The target is a bacterial nucleotidyltransferase substrate binding protein of the HI0074 family. The site is its C-terminal tail and the helices and loop beside it. The binder is an antibody Fv, numbered sequentially along each chain. Structures and outcomes alike are computed, not measured: each effect comes from comparing predicted interfaces.

Target: MKPERILDDFERALGQLAAALETPADTDLIKAGCIKYFEFCFEPVWKAIKAVAAELGLECNSPKACLKLAFQQGWIDDENLWMEMLTARNRMSHTYHAENALAIYEQLPAFHQAMRQLATQLRNVEI

Starting design: VH: EVQLVQSGAEVKKPGSSVKVSCKASGGTLSKLAVNWVRQAPGQGLEWMGGIRPIWGTINYAQKFQGRVTITADESTSTAYMELSSLRSEDTAVYFCARRPPGGSAHMAIWGQGTMVTVSS VL: QSVLTQPPSASGTPGLRVTISCSGSSSNSGIFSVNWYQHLPGTAPKLLIHSNNNRPSGVPDRFSGSKSGTSASLAISGLQSEDEADYYCAAALSSTYTKVFGGGTKLTVL

Backbone model:
């Protein structure tokens, strides 16, 4: 697994989410689209952590394990925000309510900023 | 364990260039990042630049942009820093540094330092 | 214009505690992880603390680090005469993929 290629995919997904968030959210359809772009970012998030960790001789094999590793390595500094992000992603796969979707949509700018900061931190790992 | 051994002290004239080497013993540099840091007499530590082989990037401090070139030779496990257009204020001890094999403890392993004196 | 600001000097009494501050001045730089180095003249710098508060193997536990926002602190408890040295904070500048040291703090014991 090449970290550079995985990071490129992650950053591309983040760019798509950023562009979606710049669209005026006049309808629930636009908000749902932004939430879907957020969902697309999540597989690359923990795969990027895993790939960089492997270059350091470290192992993580699940989203939760990789987020904990990233916190331990100092790649993220707000573990609660990232656990909220994981919870938000998991809610979309279980049950869907309009008030849950709105709550997730309102958090997306903070989630995107946190994911962007992680991408930058991973690029600064000395590998 | 892993050690970084730098080339010897140099005396240079203003306007010339210096190239300092940093060889890893007991390991390889080809897969590990290397940073260059200097300290002029009476001054603090100053990061000059670094190379990250896995990312394929080389970054320089703005102050040295255009005068510093950092390279590495995988076959000899040796990194190099070349500083051109030398001035008297470039008189300093130059260090190479890298992280240990595990974890992200940046600049944990340091070379012994190379004194570069710039005088006419 | 140092991105990381340290007091130029500090002093402490043997057996007591001293702290050395390191303040970030730029929000664009994204300072997530602060390292601390001890530097004795004529030697290579020594890493004391990495990733804000992690102590490498071989560093005495009387050295500790903390970070709150863009401000970081190194604390040395049970101060000893051999702790007299220069101390530097350092961080990566995320926006430029570069690194910066603070200006350094000369610690005097007694």
């Amino acid at each position: 697994m090449k970290p550079e290629r995985i990071l490129d995919d992650f950053e591309r997904a983040l760019g798509q989410l950023a562009a979606a968030l710049e669209t005026p959210a006049d309808t629930d359809l636009i908000k749902a689209g932004c939430i879907k772009y957020f969902e697309f970012c999540f597989e690359p998030v923990w795969k990027a952590i895993k790939a960089v960790a492997a270059e350091l001789g470290l192992e993580c094999n699940s989203p939760k394990a990789c987020l904990k590793l990233a916190f331990q390595q100092g790649w993220i500094d707000d573990e609660n925000l990232w656990m909220e992000m994981l919870t938000a992603r998991n809610r979309m796969s279980h049950t869907y309510h309009a008030e849950n979707a709105l709550a997730i949509y309102e958090q997306l700018p903070a989630f995107h900023q946190a994911m962007r900061q992680l991408a930058t931190q991973l690029r600064n790992v000395e590998i | 364990e892993v050690q970084l051994v730098q080339s010897g002290a140099e005396v240079k004239k203003p306007g010339s260039s210096v190239k300092v080497s940093c060889k890893a013993s007991g390991g390889t540099l080809s897969k590990l990042a290397v940073n260059w840091v200097r300290q002029a007499p009476g001054q603090g530590l100053e990061w000059m630049g670094g190379i990250r082989p896995i990312w394929g990037t080389i970054n320089y401090a703005q102050k040295f942009q255009g005068r510093v070139t950092i390279t590495a030779d995988e076959s000899t496990s040796t990194a190099y820093m070349e500083l051109s257009s030398l001035r008297s204020e470039d008189t300093a001890v130059y260090f190479c540094a890298r992280r240990p094999p595990g974890g992200s403890a940046h600049m944990a392993i340091w070379g012994q330092g190379t004194m570069v004196t710039v005088s006419s | 214009q140092s991105v990381l600001t340290q007091p130029p000097s500090a002093s402490g009494t043997p057996g007591l505690r001293v702290t050395i501050s390191c303040s970030g001045s730029s929000s664009n730089s994204g300072i997530f992880s602060v390292n601390w180095y001890q530097h004795l003249p004529g030697t290579a710098p020594k890493l004391l603390i990495h990733s804000n508060n992690n102590r490498p193997s071989g560093v005495p536990d009387r050295f500790s680090g903390s970070k709150s926002g863009t401000s970081a602190s190194l604390a040395i408890s049970g101060l000893q005469s051999e702790d007299e040295a220069d101390y530097y904070c350092a961080a990566a500048l995320s926006s430029t993929y570069t690194k910066v040291f603070g200006g350094g703090t000369k610690l005097t014991v007694l």

In the starting design, the first running best, heavy-chain Trp55 lies among target Pro3, Glu4, Leu7, Val52, Leu122, Arg123 and Ile127. Target Glu126 takes a hydrogen bond from heavy-chain Asn35 and a salt bridge from light-chain Lys99.

## Design 1

The binder with heavy-chain Ile54Thr and light-chain Ser94Trp is predicted to be a far weaker hit than the running best. Before editing, Ile54 in CDR-H2 rests against target Pro3, Glu55 and Ile127, while Ser94 in CDR-L3 hydrogen-bonds to target Gln121. The variant cannot be placed reliably, so its contacts are unknown. Threonine offers less nonpolar surface and tryptophan needs far more room, and either could be responsible.

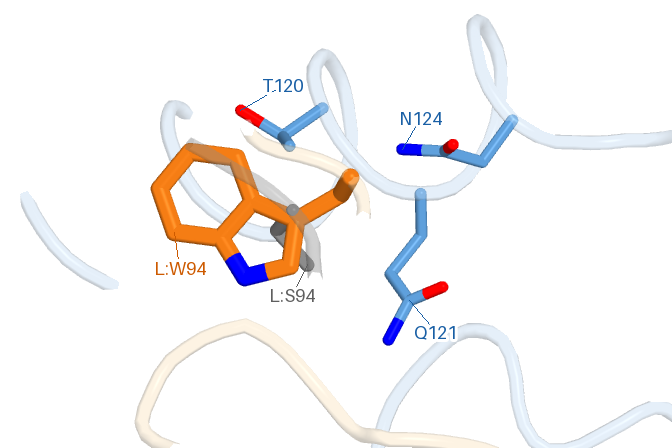
Light-chain Ser94Trp, with the old side chain gray, the new one orange, and target Thr120, Gln121 and Asn124 blue. Each close-up shows one of several predicted models, with close polar atoms joined by dashes; a bond that most other predictions lack is treated as absent in the text.

## Design 2

The short version for heavy-chain Ala33Lys and Trp55Leu: much worse predicted binding. Ala33 in CDR-H1 sits against target Glu126. Trp55 in CDR-H2, besides its extensive packing, hydrogen-bonds to the target backbone at Leu122, Arg123 and Val125. No dependable pose emerges afterward. Leucine lacks the broad indole ring and its NH, and lysine may be too long despite the attractive charge nearby.

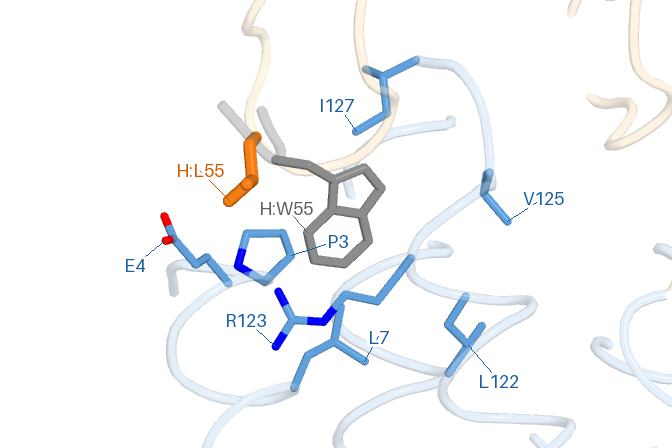
Heavy-chain Trp55Leu among target Pro3, Leu7, Leu122, Arg123 and Ile127.

## Design 3

Heavy-chain Arg52Glu with light-chain Ser51Tyr — predicted effect: strongly unfavorable for binding. Arg52 in CDR-H2 hydrogen-bonds to target Asn124 and lies against Glu126, whereas Ser51 in CDR-L2 only grazes target Gln73. The new arrangement is uncertain. Repulsion between the new glutamate and target Glu126 is plausible, but the tyrosine may also contribute.

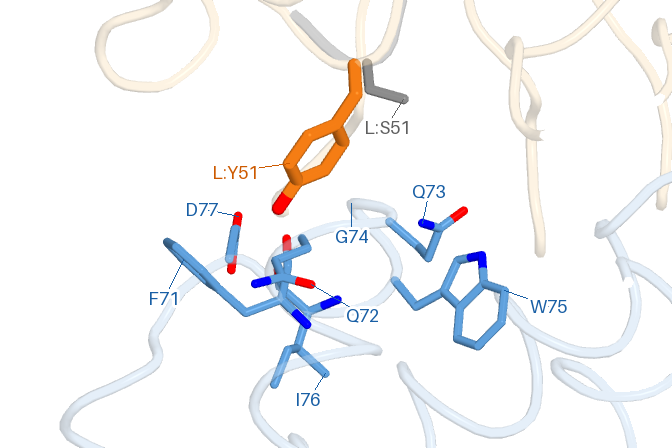
Light-chain Ser51Tyr, with the variant laid onto the earlier pose, near target Gln72, Gln73 and Gly74.

## Design 4

As modelled, pairing heavy-chain Arg52His with Ile54Tyr likely diminishes binding greatly. Both original residues hold the target's tail, with Ile54 bonded backbone to backbone with target Ile127. The variant has no trustworthy placement. Histidine is shorter than arginine and mostly neutral, so it may suit target Glu126 less well, and tyrosine may not fit the space isoleucine fills.

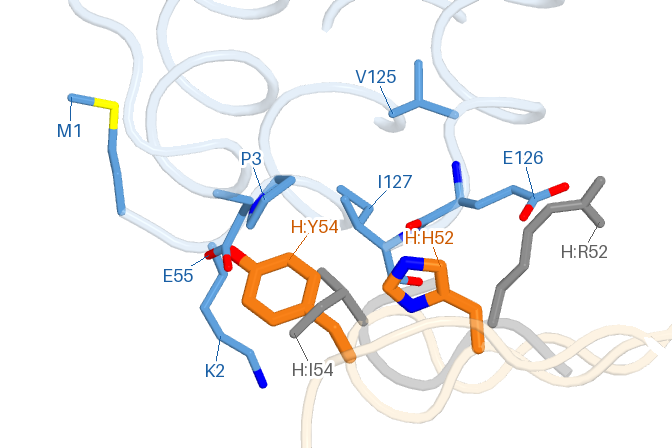
Heavy-chain Arg52His and Ile54Tyr, laid onto the earlier pose, near target Pro3, Glu55, Glu126 and Ile127.

## Design 5

The binder with heavy-chain Ile54Pro is expected to bind far less avidly than the running best. This time the substitution stands alone. Without a reliable pose the cause is an inference: proline restricts the backbone and may bend CDR-H2 away from its hydrogen bond to target Ile127, disturbing the packing too.

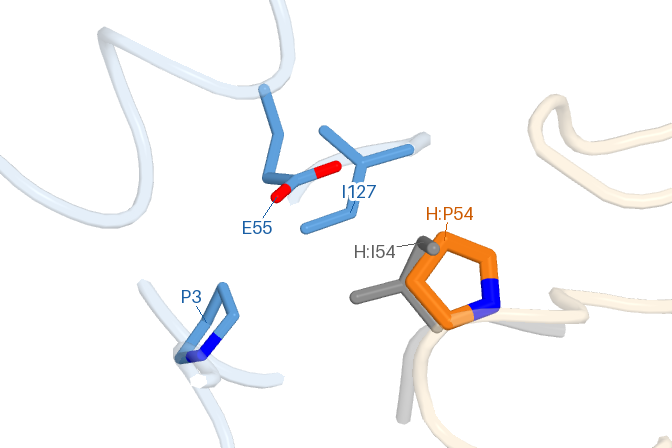
Heavy-chain Ile54Pro beside target Pro3, Glu55 and Ile127.

## Design 6

For heavy-chain Ala33Tyr with light-chain Lys99Tyr, predicted binding is much lower. Both original residues meet target Glu126, Ala33 by packing and Lys99, in CDR-L3, by a salt bridge. The new contacts are unresolved, but the edits remove a complementary charge and may crowd the glutamate with aromatic rings.

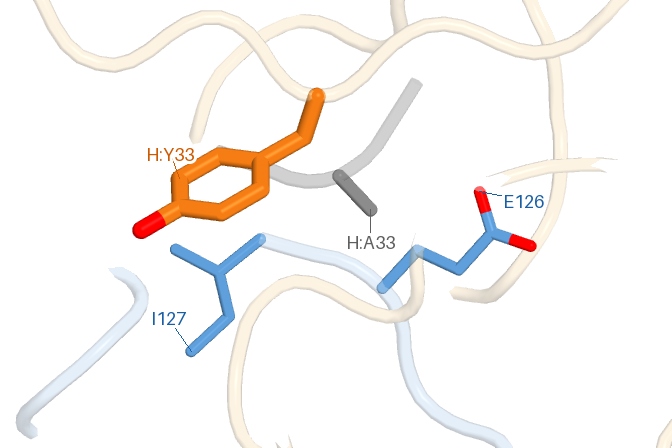
Heavy-chain Ala33Tyr beside target Glu126 and Ile127.

## Design 7

The binder with heavy-chain Pro53Val is computed to be a much weaker hit than the running best. Pro53 only brushes target Ile127, and the variant lacks a credible pose, so contacts do not explain the loss. The proline may shape CDR-H2 so that its neighbors reach the target.

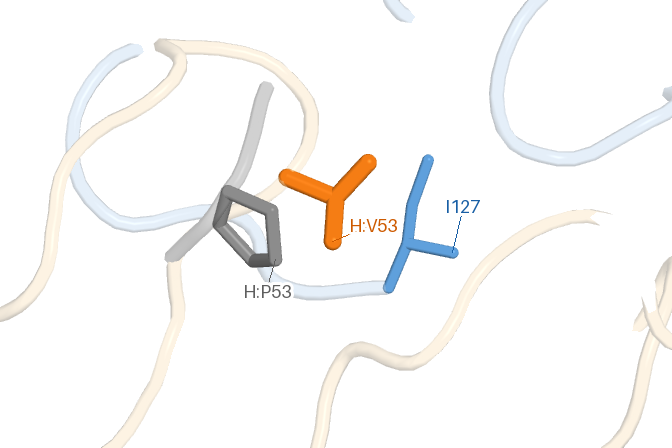
Heavy-chain Pro53Val near target Ile127.

## Design 8

In short, heavy-chain Ile54Met with light-chain Thr98Leu gives far worse predicted binding. Thr98 in CDR-L3 makes only slight contact with target Asn124, and the edited complex is too uncertain to read. Methionine stays hydrophobic but may fit target Pro3 and Ile127 less snugly than branched isoleucine. The leucine's share cannot be separated out.

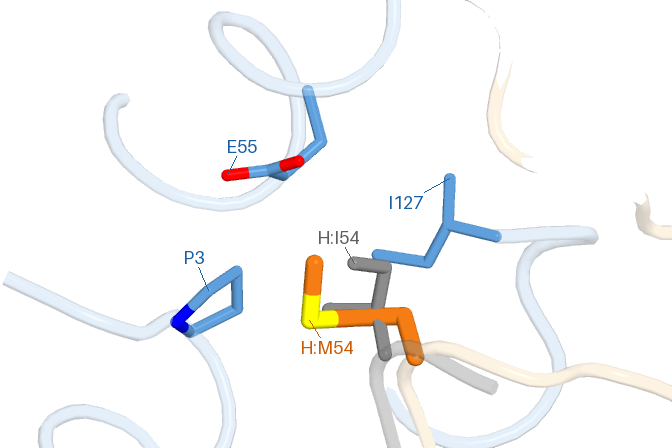
Heavy-chain Ile54Met beside target Pro3, Glu55 and Ile127.

## Design 9

Heavy-chain Pro101Tyr — predicted effect: favorable for binding. In CDR-H3, proline scarcely reaches target Leu56, while tyrosine lies against both Leu56 and Gly57. Heavy-chain Arg99 now hydrogen-bonds to target Gln73 in place of heavy-chain Ser104, and bonds to the target backbone at Leu122 and Glu126 disappear. The larger ring's coverage plausibly outweighs those losses. This design becomes the running best.

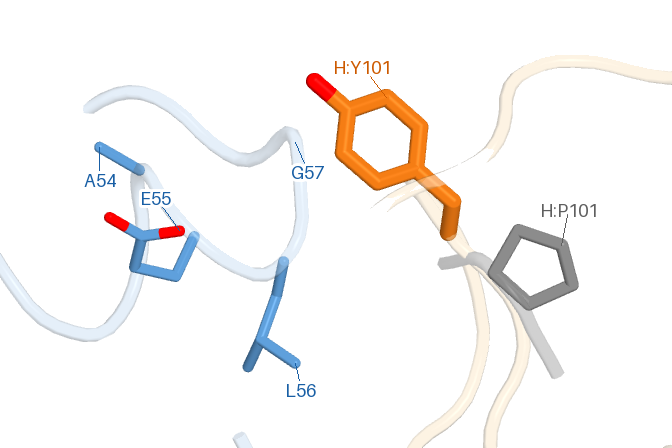
Heavy-chain Pro101Tyr beside target Glu55, Leu56 and Gly57.

## Design 10

By prediction, light-chain Ile31Phe with Phe32Gly likely diminishes binding. In the running best, Phe32 in CDR-L1 covers target Trp75, Ile76, Asp77 and Gln121, and glycine keeps none of this. Position 31 has no lasting contact either way. Losing the ring at 32 is the likelier cause, though it is not isolated.

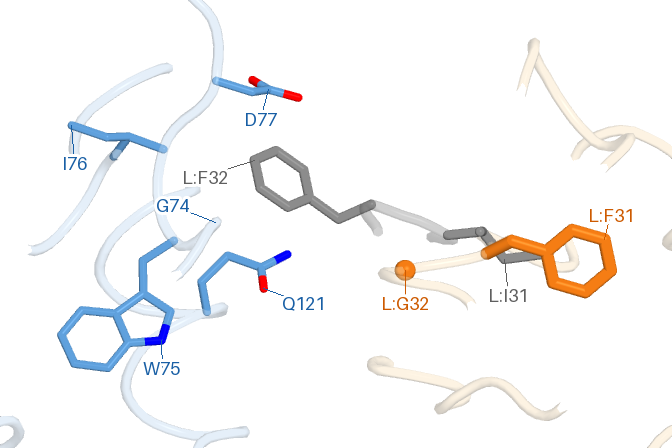
Light-chain Ile31Phe and Phe32Gly near target Trp75, Ile76, Asp77 and Gln121.

## Design 11

The binder with heavy-chain Pro100Leu and light-chain Tyr97Pro is expected to bind less avidly than the running best. Tyr97 in CDR-L3 leans on target Arg123 and Asn124, while its replacement only skims Asn124 and Glu126. Heavy-chain His106 gains contact with target Glu126, but heavy-chain Arg99 and light-chain Ser51 lose hydrogen bonds to target Gln73. Heavy-chain position 100 has no consistent contact before or after, so it may act through the shape of CDR-H3.

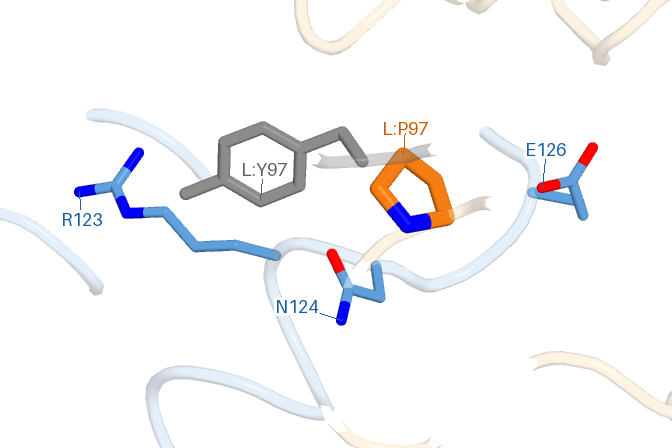
Light-chain Tyr97Pro near target Arg123, Asn124 and Glu126.

## Design 12

For light-chain Ser33Pro, predicted binding is about steady. Serine, in CDR-L1, has no persistent target contact here, and proline settles against target Gly74. That small addition brings no evident benefit, and the edit is not kept.

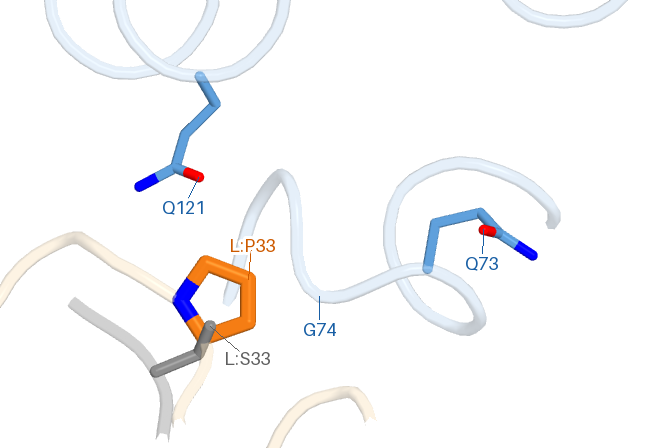
Light-chain Ser33Pro near target Gln73, Gly74 and Gln121.

## Design 13

The binder with light-chain Ile31Phe and Tyr97Pro is predicted to be a stronger hit than the running best. Pro97 keeps tyrosine's packing against target Arg123 and Asn124 and adds Thr120, while Phe31 just reaches target Asp77. Heavy-chain hydrogen bonds to the target backbone shift: Arg52 moves from target Arg123 to Asn124, and Trp55 from target Val125 to Leu122. Heavy-chain Arg99 gains a backbone hydrogen bond to target Glu126, and heavy-chain Ile54 leaves target Glu55.

Each edit appears earlier in a poorer design with a different partner, so neither earns sole credit. Together they may let the tail seat better. Both are carried forward with heavy-chain Tyr101 as the running best.

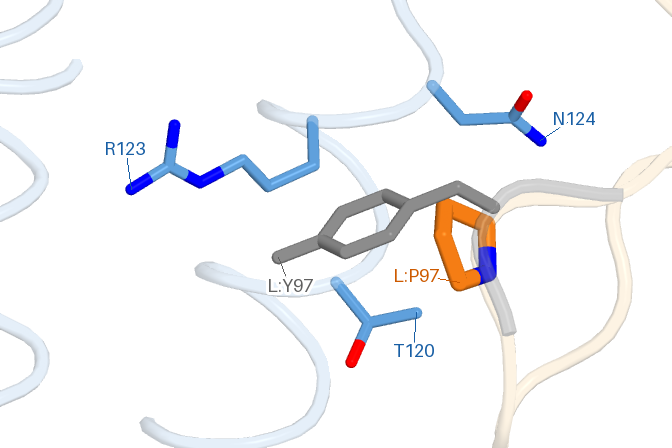
Light-chain Tyr97Pro, with the old binder laid onto the new pose, beside target Thr120, Arg123 and Asn124.

## Design 14

The short version for light-chain Thr98Ser: much worse predicted binding. The backbone of Thr98 hydrogen-bonds to target Asn124, whereas serine holds no stable contact. Heavy-chain Arg99 also loses its backbone bond to target Glu126, although heavy-chain Ile54 regains target Glu55. Threonine's branching may keep CDR-L3 in the shape needed to meet the target.

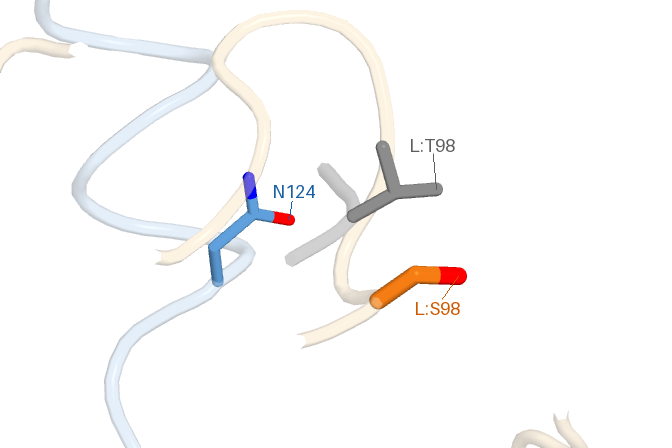
Light-chain Thr98Ser near target Asn124.

## Design 15

Light-chain Ser95Gly — predicted effect: strongly unfavorable for binding. In CDR-L3, serine grazes target Thr120, and glycine adds only faint contacts with target Gln121 and Asn124. Elsewhere, hydrogen bonds to the target backbone at Arg123 and Val125 return, but one to Leu122 goes. Heavy-chain Arg99 loses its backbone bond to target Glu126, and light-chain Phe32 leaves target Trp75. Glycine's flexibility may loosen the loop and shift the whole fit.

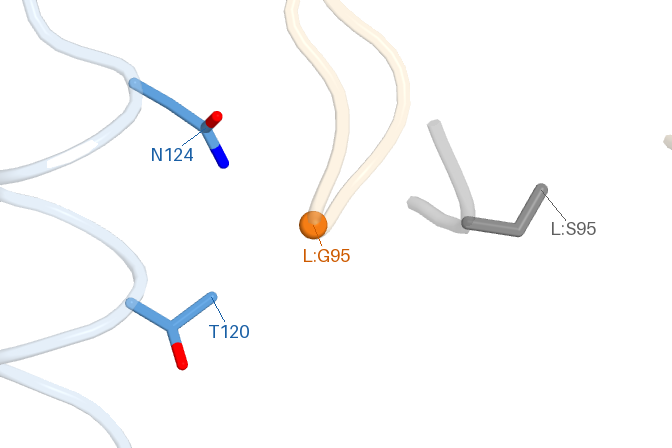
Light-chain Ser95Gly, with the old binder laid onto the new pose, near target Thr120 and Asn124.

## Design 16

As modelled, light-chain Asn54Gln likely diminishes binding. Asn54 in CDR-L2 hydrogen-bonds to the backbone of target Gln72, which glutamine merely brushes. The extra methylene probably puts the amide out of position, and renewed packing of heavy-chain Ile54 against target Glu55 does not compensate.

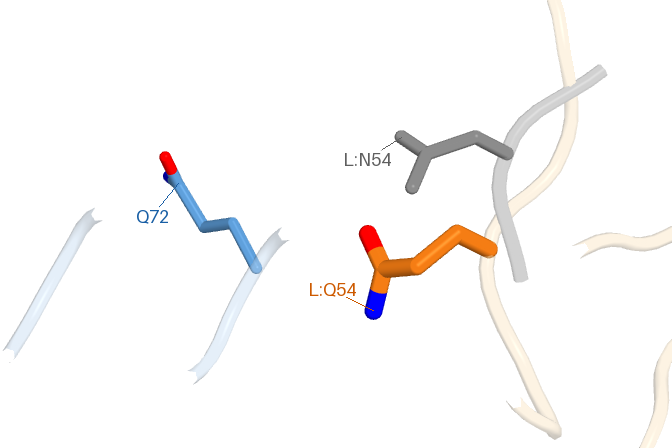
Light-chain Asn54Gln beside target Gln72.

## Design 17

The binder with light-chain Thr96Phe is expected to bind far less avidly than the running best. Threonine lightly touches target Thr120, and phenylalanine finds no regular partner. The heavy chain regains contacts with target Glu55 and Val125, but its Arg99 loses the backbone bond to target Glu126. Light-chain Phe32 leaves target Trp75, and light-chain Ser33 loses a hydrogen bond to target Gln73. The bulky ring may act indirectly by distorting CDR-L3.

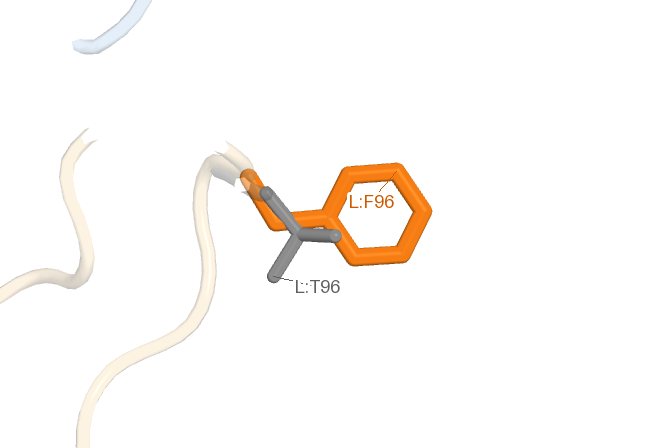
Light-chain Thr96Phe, with the old binder laid onto the new pose and no target residue close enough to draw.

## The overall best

Design 13 is the best overall, carrying heavy-chain Pro101Tyr and light-chain Ile31Phe and Tyr97Pro. Its predicted binding is far better than the starting design's, with moderate confidence in the modelled interface.

Final design: VH: EVQLVQSGAEVKKPGSSVKVSCKASGGTLSKLAVNWVRQAPGQGLEWMGGIRPIWGTINYAQKFQGRVTITADESTSTAYMELSSLRSEDTAVYFCARRPYGGSAHMAIWGQGTMVTVSS VL: QSVLTQPPSASGTPGLRVTISCSGSSSNSGFFSVNWYQHLPGTAPKLLIHSNNNRPSGVPDRFSGSKSGTSASLAISGLQSEDEADYYCAAALSSTPTKVFGGGTKLTVL

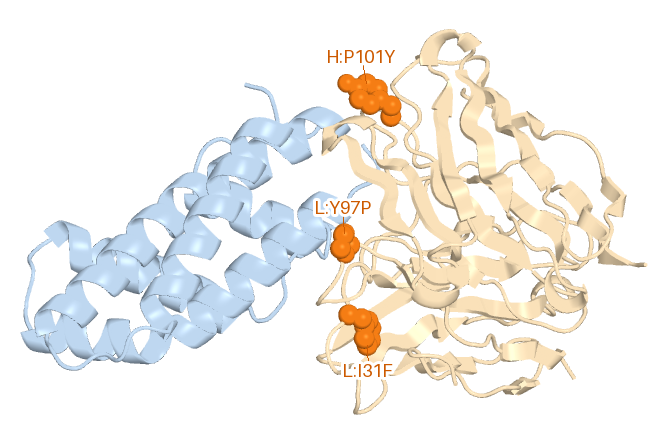
The final complex, with the target pale blue, the binder pale orange and the side chains that differ from the start as orange spheres.

## What this target wants

The predictions favor a firm hold on the target's tail. On the heavy chain, that means a large aromatic Trp55 and a branched, hydrophobic Ile54, with Pro53 beside them. Around target Glu126, they favor small heavy-chain Ala33, polar heavy-chain Asn35, and positive charge from heavy-chain Arg52 and Arg99 and light-chain Lys99. Much of this rests on contacts and paired edits.

On the light chain, they favor aromatic Phe32 over target Trp75 to Asp77, the short amide of Asn54 at target Gln72, and Pro97 together with Phe31. Tyrosine is preferred to proline at heavy-chain 101, although its packing is not among the final design's main contacts.

The predictions argue against substitutions at heavy-chain 52 to 55, added bulk or negative charge near target Glu126, and disturbing light-chain Ser95, Thr96 or Thr98. Even a loop residue that hardly touches the target may be positioning the ones that do.